The target is the N-acetylgalactosamine-specific PTS system EIIB component 1 of Enterobacteriaceae.

Target sequence: MSSPNILLTRIDNRLVHGQVGVTWTSTIGANLLVVVDDVVANDDIQQKLMGITAETYGFGIRFFTIEKTINVIGKAAPHQKIFLICRTPQTVRKLVEGGIDLKDVNVGNMHFSEGEKANQQ

Starting nanobody, numbered sequentially rather than by an antibody scheme: EVQLVESGGGLVQAGGSLRLSCAASGFNFRTYEMGWYRQAPGKQRVVVASIGLDGAASYSNSVKGRFTISRDNAKNTVYLQMNSLKPEDTAVYYCAKINGFIATGDLDDVDYWGQGTQVTVSS

This is the structural model for those sequences.
Amino acid sequence: MSSPNILLTRIDNRLVHGQVGVTWTSTIGANLLVVVDDVVANDDIQQKLMGITAETYGFGIRFFTIEKTINVIGKAAPHQKIFLICRTPQTVRKLVEGGIDLKDVNVGNMHFSEGEKANQQ
Amino acid sequence: EVQLVESGGGLVQAGGSLRLSCAASGFNFRTYEMGWYRQAPGKQRVVVASIGLDGAASYSNSVKGRFTISRDNAKNTVYLQMNSLKPEDTAVYYCAKINGFIATGDLDDVDYWGQGTQVTVSS
């Protein structure tokens, strides 16, 4: 078993929306989107909605809780080039505390939480 | 809303063949790995075969060379062609939607199961 091939971790409070899945997946060379969110992981309707882009362009998608991600990410095959998508920085912190090595973290579309507060100071 | 409906099971003599089908609905079929598992009476459910998004297949040692898993993304259907059947292949066969990575036989990787189809191989 090789180490998981996590190419990028993105924080985006809308998770998968619009063209984000296609643009980022193609740019970084990923073929599997892994959405880490305890709510969405248990919501079949949201999974179907977020999966439309992945289905259209032929990428894989998975919806895991934080706990499941920690437990299973090491089982990823070498050909699974993962784009990891988290809702909040707290999600990323919990994954790191659970032992996942996240080399590159991109802070994407967070509704004015970090960026807007900084600009409004 | 997620439904997996197996068909194609039945009674067959040893050495015979069967083709199982699993019609899937209610989810983005082509974005998930799919699998076939089986459960013999009194035994634990175990993986038989799995198939990735690109059609790459994996098999348990007990069926390798005899069974072939395939998928048709246009029809949202996964198949298991079973050749050279043996009495020990007798089981209920289940279609599985995998929300994990490679099918490792871990039942925790399965999101949804079909209702199962009985395969009985007589000696």
């Amino acid at each position: 078993m090789s180490s998981p091939n996590i190419l990028l971790t993105r924080i985006d409070n809308r998770l998968v929306h619009g063209q984000v899945g296609v643009t980022w997946t193609s740019t970084i060379g990923a073929n599997l989107l892994v959405v880490v969110d305890d709510v969405v992981a248990n919501d079949d309707i949201q999974q179907k909605l977020m999966g439309i882009t992945a289905e259209t362009y032929g990428f894989g998608i998975r919806f895991f809780t934080i706990e499941k991600t920690i437990n299973v990410i090491g089982k990823a095959a070498p050909h699974q080039k993962i784009f990891l998508i988290c809702r909040t920085p707290q999600t990323v912190r919990k994954l790191v505390e659970g032992g996942i090595d996240l080399k590159d973290v991109n802070v994407g579309n967070m509704h004015f939480s970090e960026g807007e507060k900084a600009n409004q100071q | 809303e997620v439904q997996l409906v197996e068909s194609g099971g039945g009674l067959v003599q040893a050495g015979g063949s069967l083709r199982l089908s699993c019609a899937a609905s209610g989810f983005n079929f082509r974005t998930y790995e799919m699998g076939w598992y089986r459960q013999a009476p009194g035994k634990q459910r175990v993986v038989v075969a799995s198939i990735g998004l690109d059609g790459a297949a994996s098999y348990s040692n007990s069926v390798k060379g005899r069974f072939t898993i395939s998928r048709d993304n246009a029809k949202n259907t996964v198949y298991l062609q079973m050749n050279s059947l043996k009495p020990e292949d007798t089981a209920v066969y289940y279609c599985a939607k995998i929300n994990g990575f490679i099918a490792t036989g871990d039942l925790d990787d399965v999101d949804y199961w079909g209702q199962g189809t009985q395969v009985t191989v007589s000696s």

All structures and binding effects described here are computational predictions, not measurements.

The first design carries I102M in the binder's CDR3, where Ile102 only grazes target Lys75, Ala77 and Gln80. With I102M, the binder is predicted to bind just as tightly. Methionine brushes target Ala77, His79 and Gln80, which suggests that it is similarly peripheral. The starting nanobody remains the reference, the best design so far, on which each substitution is made.

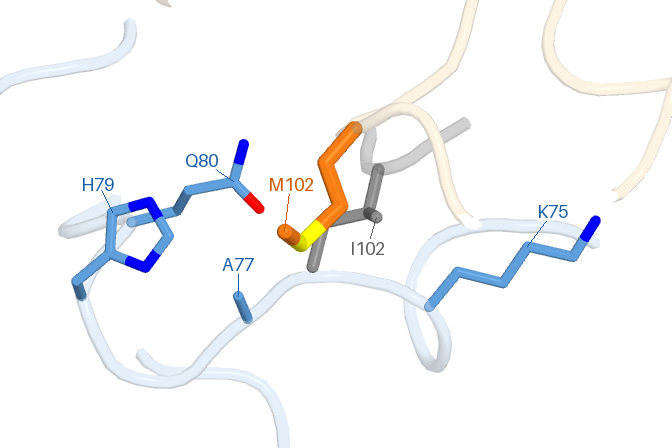
I102M near target Lys75, Ala77, His79 and Gln80, with the old side chain gray, the new one orange and target residues blue. The close-ups each come from a single predicted structure, whose polar contacts are dashed; the text follows the consensus of the predictions, so the two can differ.

D108E lengthens the binder's Asp108, a CDR3 residue with a backbone hydrogen bond to target Lys68. Carrying D108E, the modelled complex appears as stable as the reference, which is retained. Glu108 makes only marginal contact with Lys68, so the hydrogen bond probably contributes little.

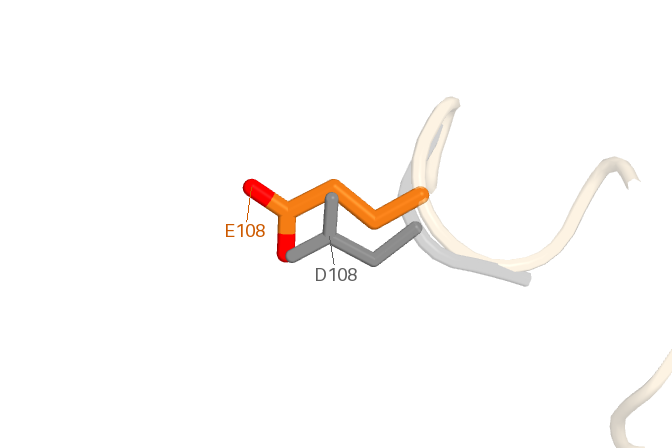
D108E, with no target residue close enough to be drawn.

N99G removes the side chain of CDR3 Asn99, which hydrogen-bonds to the backbone of target Phe63 and, through its own backbone, to target Lys68. This variant is a stronger predicted binder and becomes the reference. Gly99 merely skims target Arg62 and Phe64, but binder Thr31 now packs against target Gly60 and Ile61, and binder Tyr32 against Arg62, although some contacts elsewhere are lost. Glycine may give CDR3 the room or flexibility to let CDR1 settle against the target.

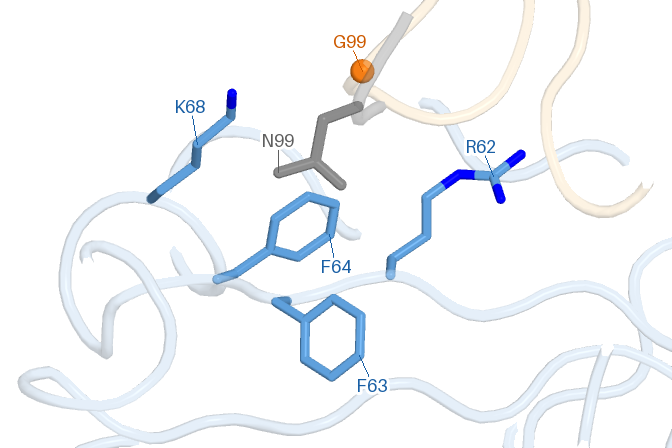
N99G beside target Arg62, Phe63, Phe64 and Lys68.

R30Y places an aromatic ring in CDR1, where Arg30 rests against target Glu55. With R30Y, the binder is expected to bind far less tightly, and arginine is kept. No reliable bound structure emerges, but a flexible, positive side chain plausibly suits the acidic Glu55 better than a neutral ring.

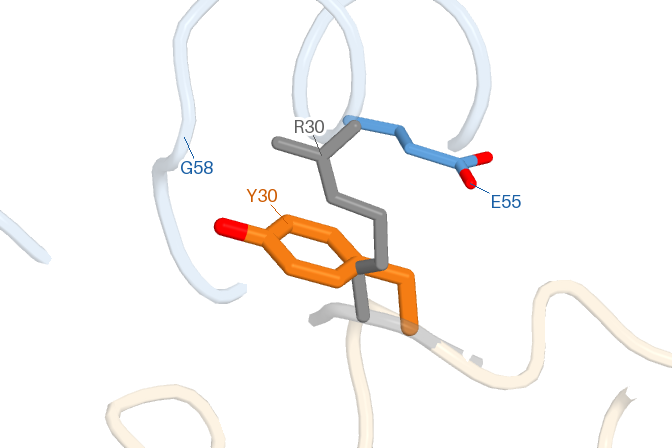
R30Y with target Glu55 and Gly58.

N28T alters CDR1 Asn28, which lies against Gly51 and Glu55 on a target helix. Carrying N28T, the complex is computed to be more stable, and this design becomes the reference. Thr28 contacts target Gly51 and Ile52, while target Ile61 gains packing from binder Tyr32 and recovers a backbone-to-backbone hydrogen bond with binder Thr31. A compact, β-branched side chain seems to fit this helical surface better than an amide.

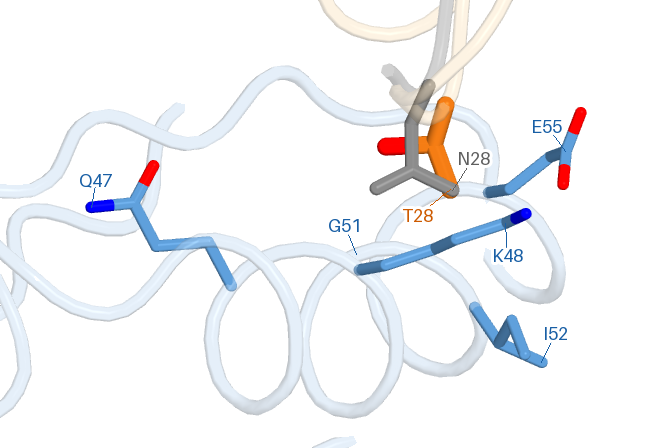
N28T alongside target Gln47, Lys48, Gly51, Ile52 and Glu55.

F101K replaces CDR3 Phe101, which nestles among target Leu32, Val34, Phe64, Val72, Ile73, Lys75, Ala76, Gln80 and Ile82, with backbone hydrogen bonds to Arg62 and Gln80. The variant is a much weaker predicted binder and is set aside. It cannot be placed on the target with confidence, probably because lysine brings a charge into a largely hydrophobic pocket that it fills poorly.

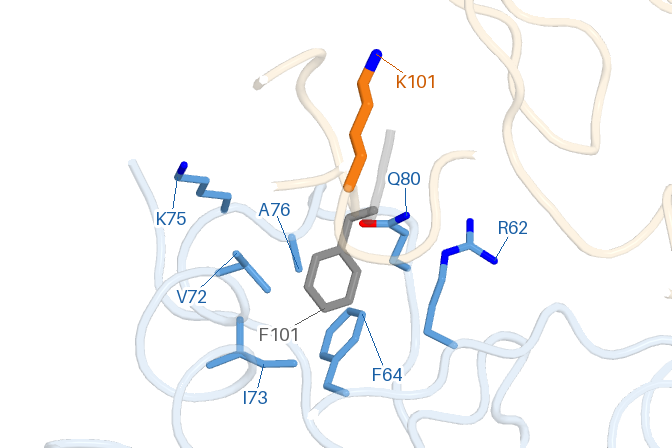
F101K among target Arg62, Phe64, Val72, Ile73, Lys75, Ala76 and Gln80.

G99S adds a small polar side chain to the binder's Gly99, which lightly touches target Arg62 and Phe64. With G99S, predicted binding is far weaker, so glycine stays. Ser99 hydrogen-bonds to target Lys68, but binder Thr31, Tyr32 and Ile102 lose their packing against target Gly60, Arg62 and Ala77, respectively. The new bond apparently cannot offset a poorer fit around it.

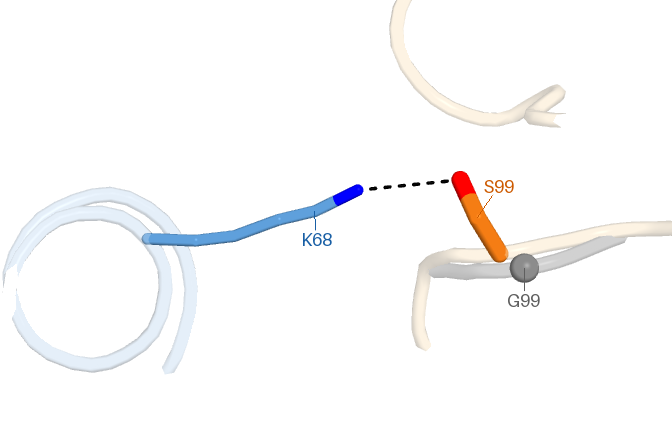
G99S with target Lys68.

G99Q puts a longer amide at the same glycine, beside target Arg62 and Phe64. Carrying G99Q, the modelled complex appears far less stable than the reference, which stands. There is no dependable structure to inspect, but the result is consistent with a loop that benefits from glycine's backbone freedom.

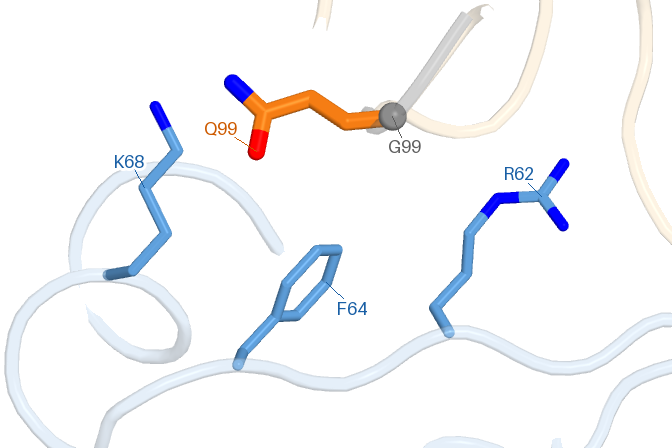
G99Q near target Arg62, Phe64 and Lys68.

T28V exchanges a hydroxyl for a methyl group on the binder's Thr28, which contacts target Gly51 and Ile52. The variant is predicted to be about as effective a binder, and threonine is retained. Val28 sits against target Lys48, Gly51 and Glu55, while the Ile61 contacts gained with N28T disappear. The shared branched shape therefore seems to matter more than the hydroxyl or those contacts.

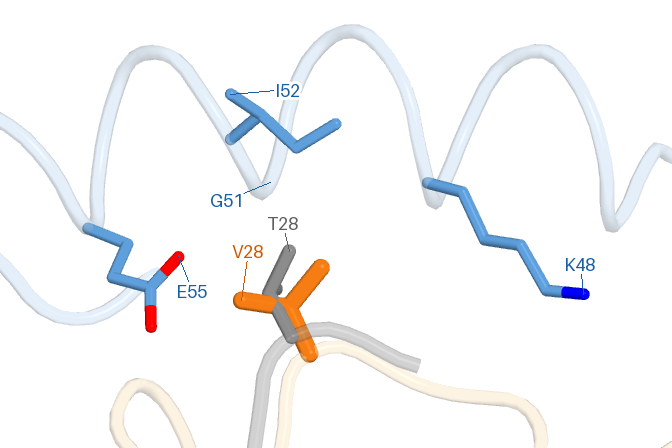
T28V beside target Lys48, Gly51, Ile52 and Glu55.

Y32W enlarges the ring of CDR1 Tyr32, which leans on Ile61 and Arg62 in a target strand. With Y32W, the binder is computed to bind much less tightly, and the substitution is dropped. Its placement on the target is uncertain, though the indole may be too bulky for the space that tyrosine occupies.

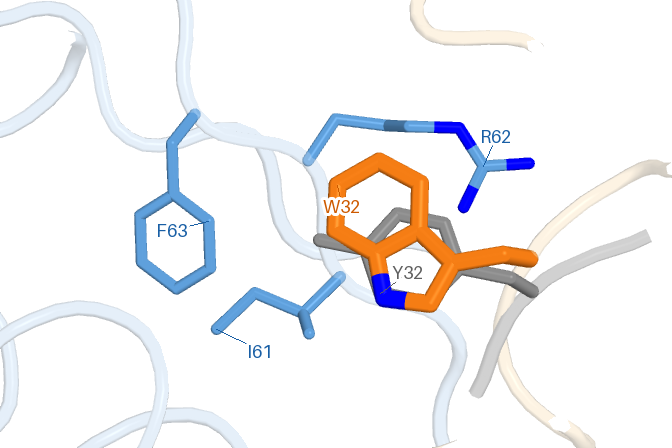
Y32W with target Ile61, Arg62 and Phe63.

T28P introduces proline where the binder's Thr28 meets target Gly51 and Ile52. Carrying T28P, the complex is predicted to be far less stable, leaving the reference unchanged. Pro28 packs against Gly51 alone. Target Ile61 loses its backbone bond to binder Thr31 and its contact with binder Tyr32, and binder Phe101 loses its backbone bond to target Arg62. Valine gave up the same Ile61 contacts without evident cost, so proline's constrained backbone and sparser packing are likelier causes.

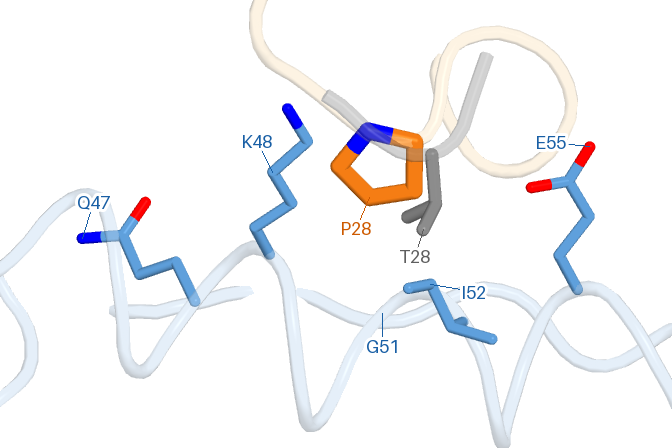
T28P alongside target Gln47, Lys48, Gly51, Ile52 and Glu55.

Y32I substitutes a branched aliphatic side chain for the binder's Tyr32, which lies over target Ile61 and Arg62. This variant is expected to be a far weaker binder and is not carried forward. It yields no trustworthy bound structure. Taken with Y32W, it suggests that hydrophobicity alone is insufficient, and that tyrosine's particular shape or its hydroxyl matters.

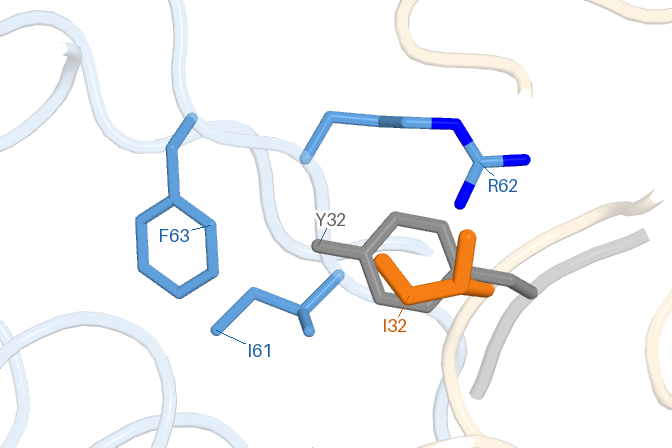
Y32I near target Ile61, Arg62 and Phe63.

G99Y installs a large ring at the binder's Gly99, in glancing contact with target Arg62 and Phe64. With G99Y, the binder is predicted to bind far less tightly, and glycine is again kept. The binding geometry is unresolved. Crowding is plausible, but since even serine fares badly, backbone conformation may count as much as size.

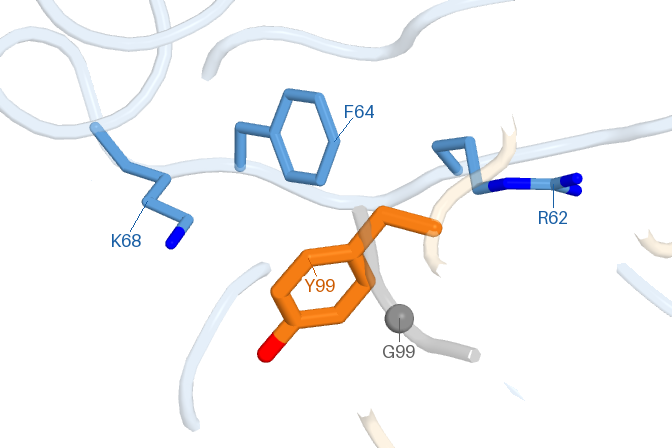
G99Y beside target Arg62, Phe64 and Lys68.

L53T puts a shorter, more polar residue in CDR2, where Leu53 just reaches target Phe59 and Gly60. Carrying L53T, the complex is computed to be much less stable, so leucine remains. No convincing bound arrangement is found, and leucine's slight contacts do not explain so large a loss.

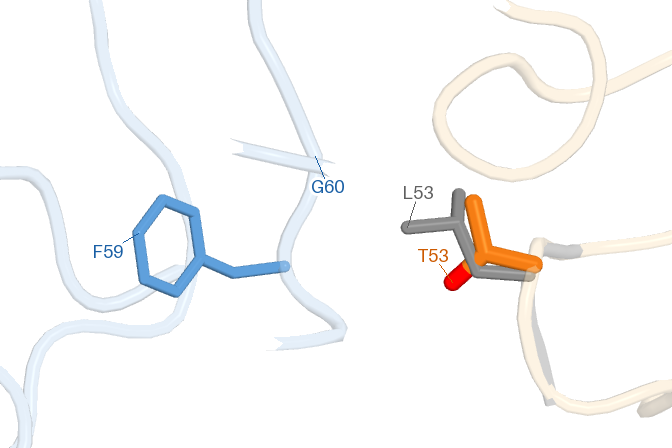
L53T laid onto the reference's pose, with target Phe59 and Gly60.

E33D shortens CDR1 Glu33, which makes only faint contact with target Arg62. The variant is a far stronger predicted binder and becomes the reference. Asp33 forms a salt bridge with Arg62. Because the charge is unchanged, the gain probably comes from geometry, with the shorter side chain holding its carboxylate where the arginine can pair with it.

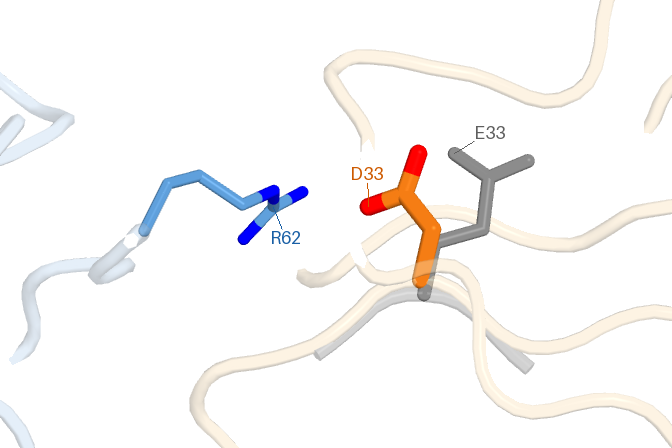
E33D with target Arg62.

D109Y removes the charge of CDR3 Asp109, which forms a salt bridge with target Lys75. With D109Y, the binder is expected to bind far less tightly, and aspartate is retained. The complex cannot be modelled reliably, but loss of the ion pair is a likely cause, perhaps compounded by the ring's bulk.

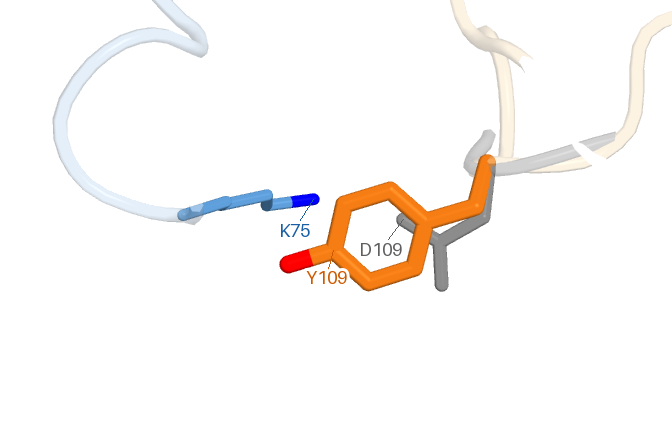
D109Y superimposed on the reference's pose, with target Lys75.

The best design overall combines N28T, E33D and N99G. Its interface is modelled with confidence, and it is predicted to bind far more tightly than the starting nanobody.

Final sequence: EVQLVESGGGLVQAGGSLRLSCAASGFTFRTYDMGWYRQAPGKQRVVVASIGLDGAASYSNSVKGRFTISRDNAKNTVYLQMNSLKPEDTAVYYCAKIGGFIATGDLDDVDYWGQGTQVTVSS

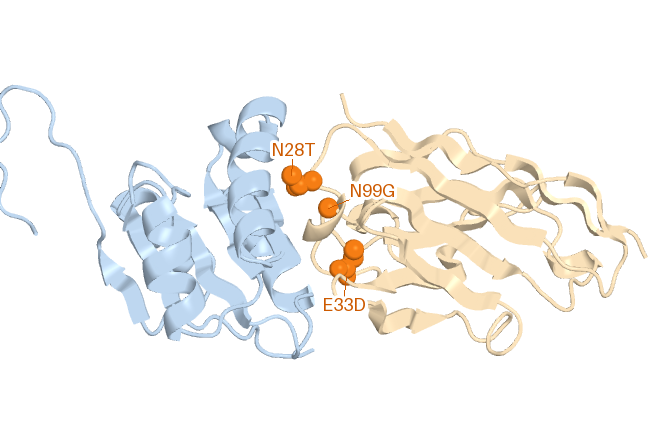
The whole final complex, with the target pale blue, the binder pale orange and the side chains that differ from the start as orange spheres.

The predictions favor a binder that engages this target mainly through CDR1 and CDR3. In CDR3, Phe101 fills the hydrophobic pocket around target Phe64, Val72 and Ile82, the acidic Asp106 and Asp109 pair with target Lys75, and glycine is preferred at position 99. In CDR1, a small β-branched residue, threonine or valine, suits position 28 against the target helix, and Arg30 lies on target Glu55. Binder Thr31 pairs with the backbone of target Ile61, while binder Tyr32 and Asp33 offer target Arg62 an aromatic ring and a short acidic side chain.

Conservative substitutions at binder positions 102 and 108 make little predicted difference. The changes to avoid are a positive charge in place of Phe101, a side chain at position 99, proline at 28, tryptophan or isoleucine at 32, and tyrosine in place of the charged residues at 30 and 109. The predictions also favor keeping the binder's Leu53 over threonine, a reminder that a residue with little direct contact is not necessarily free to change.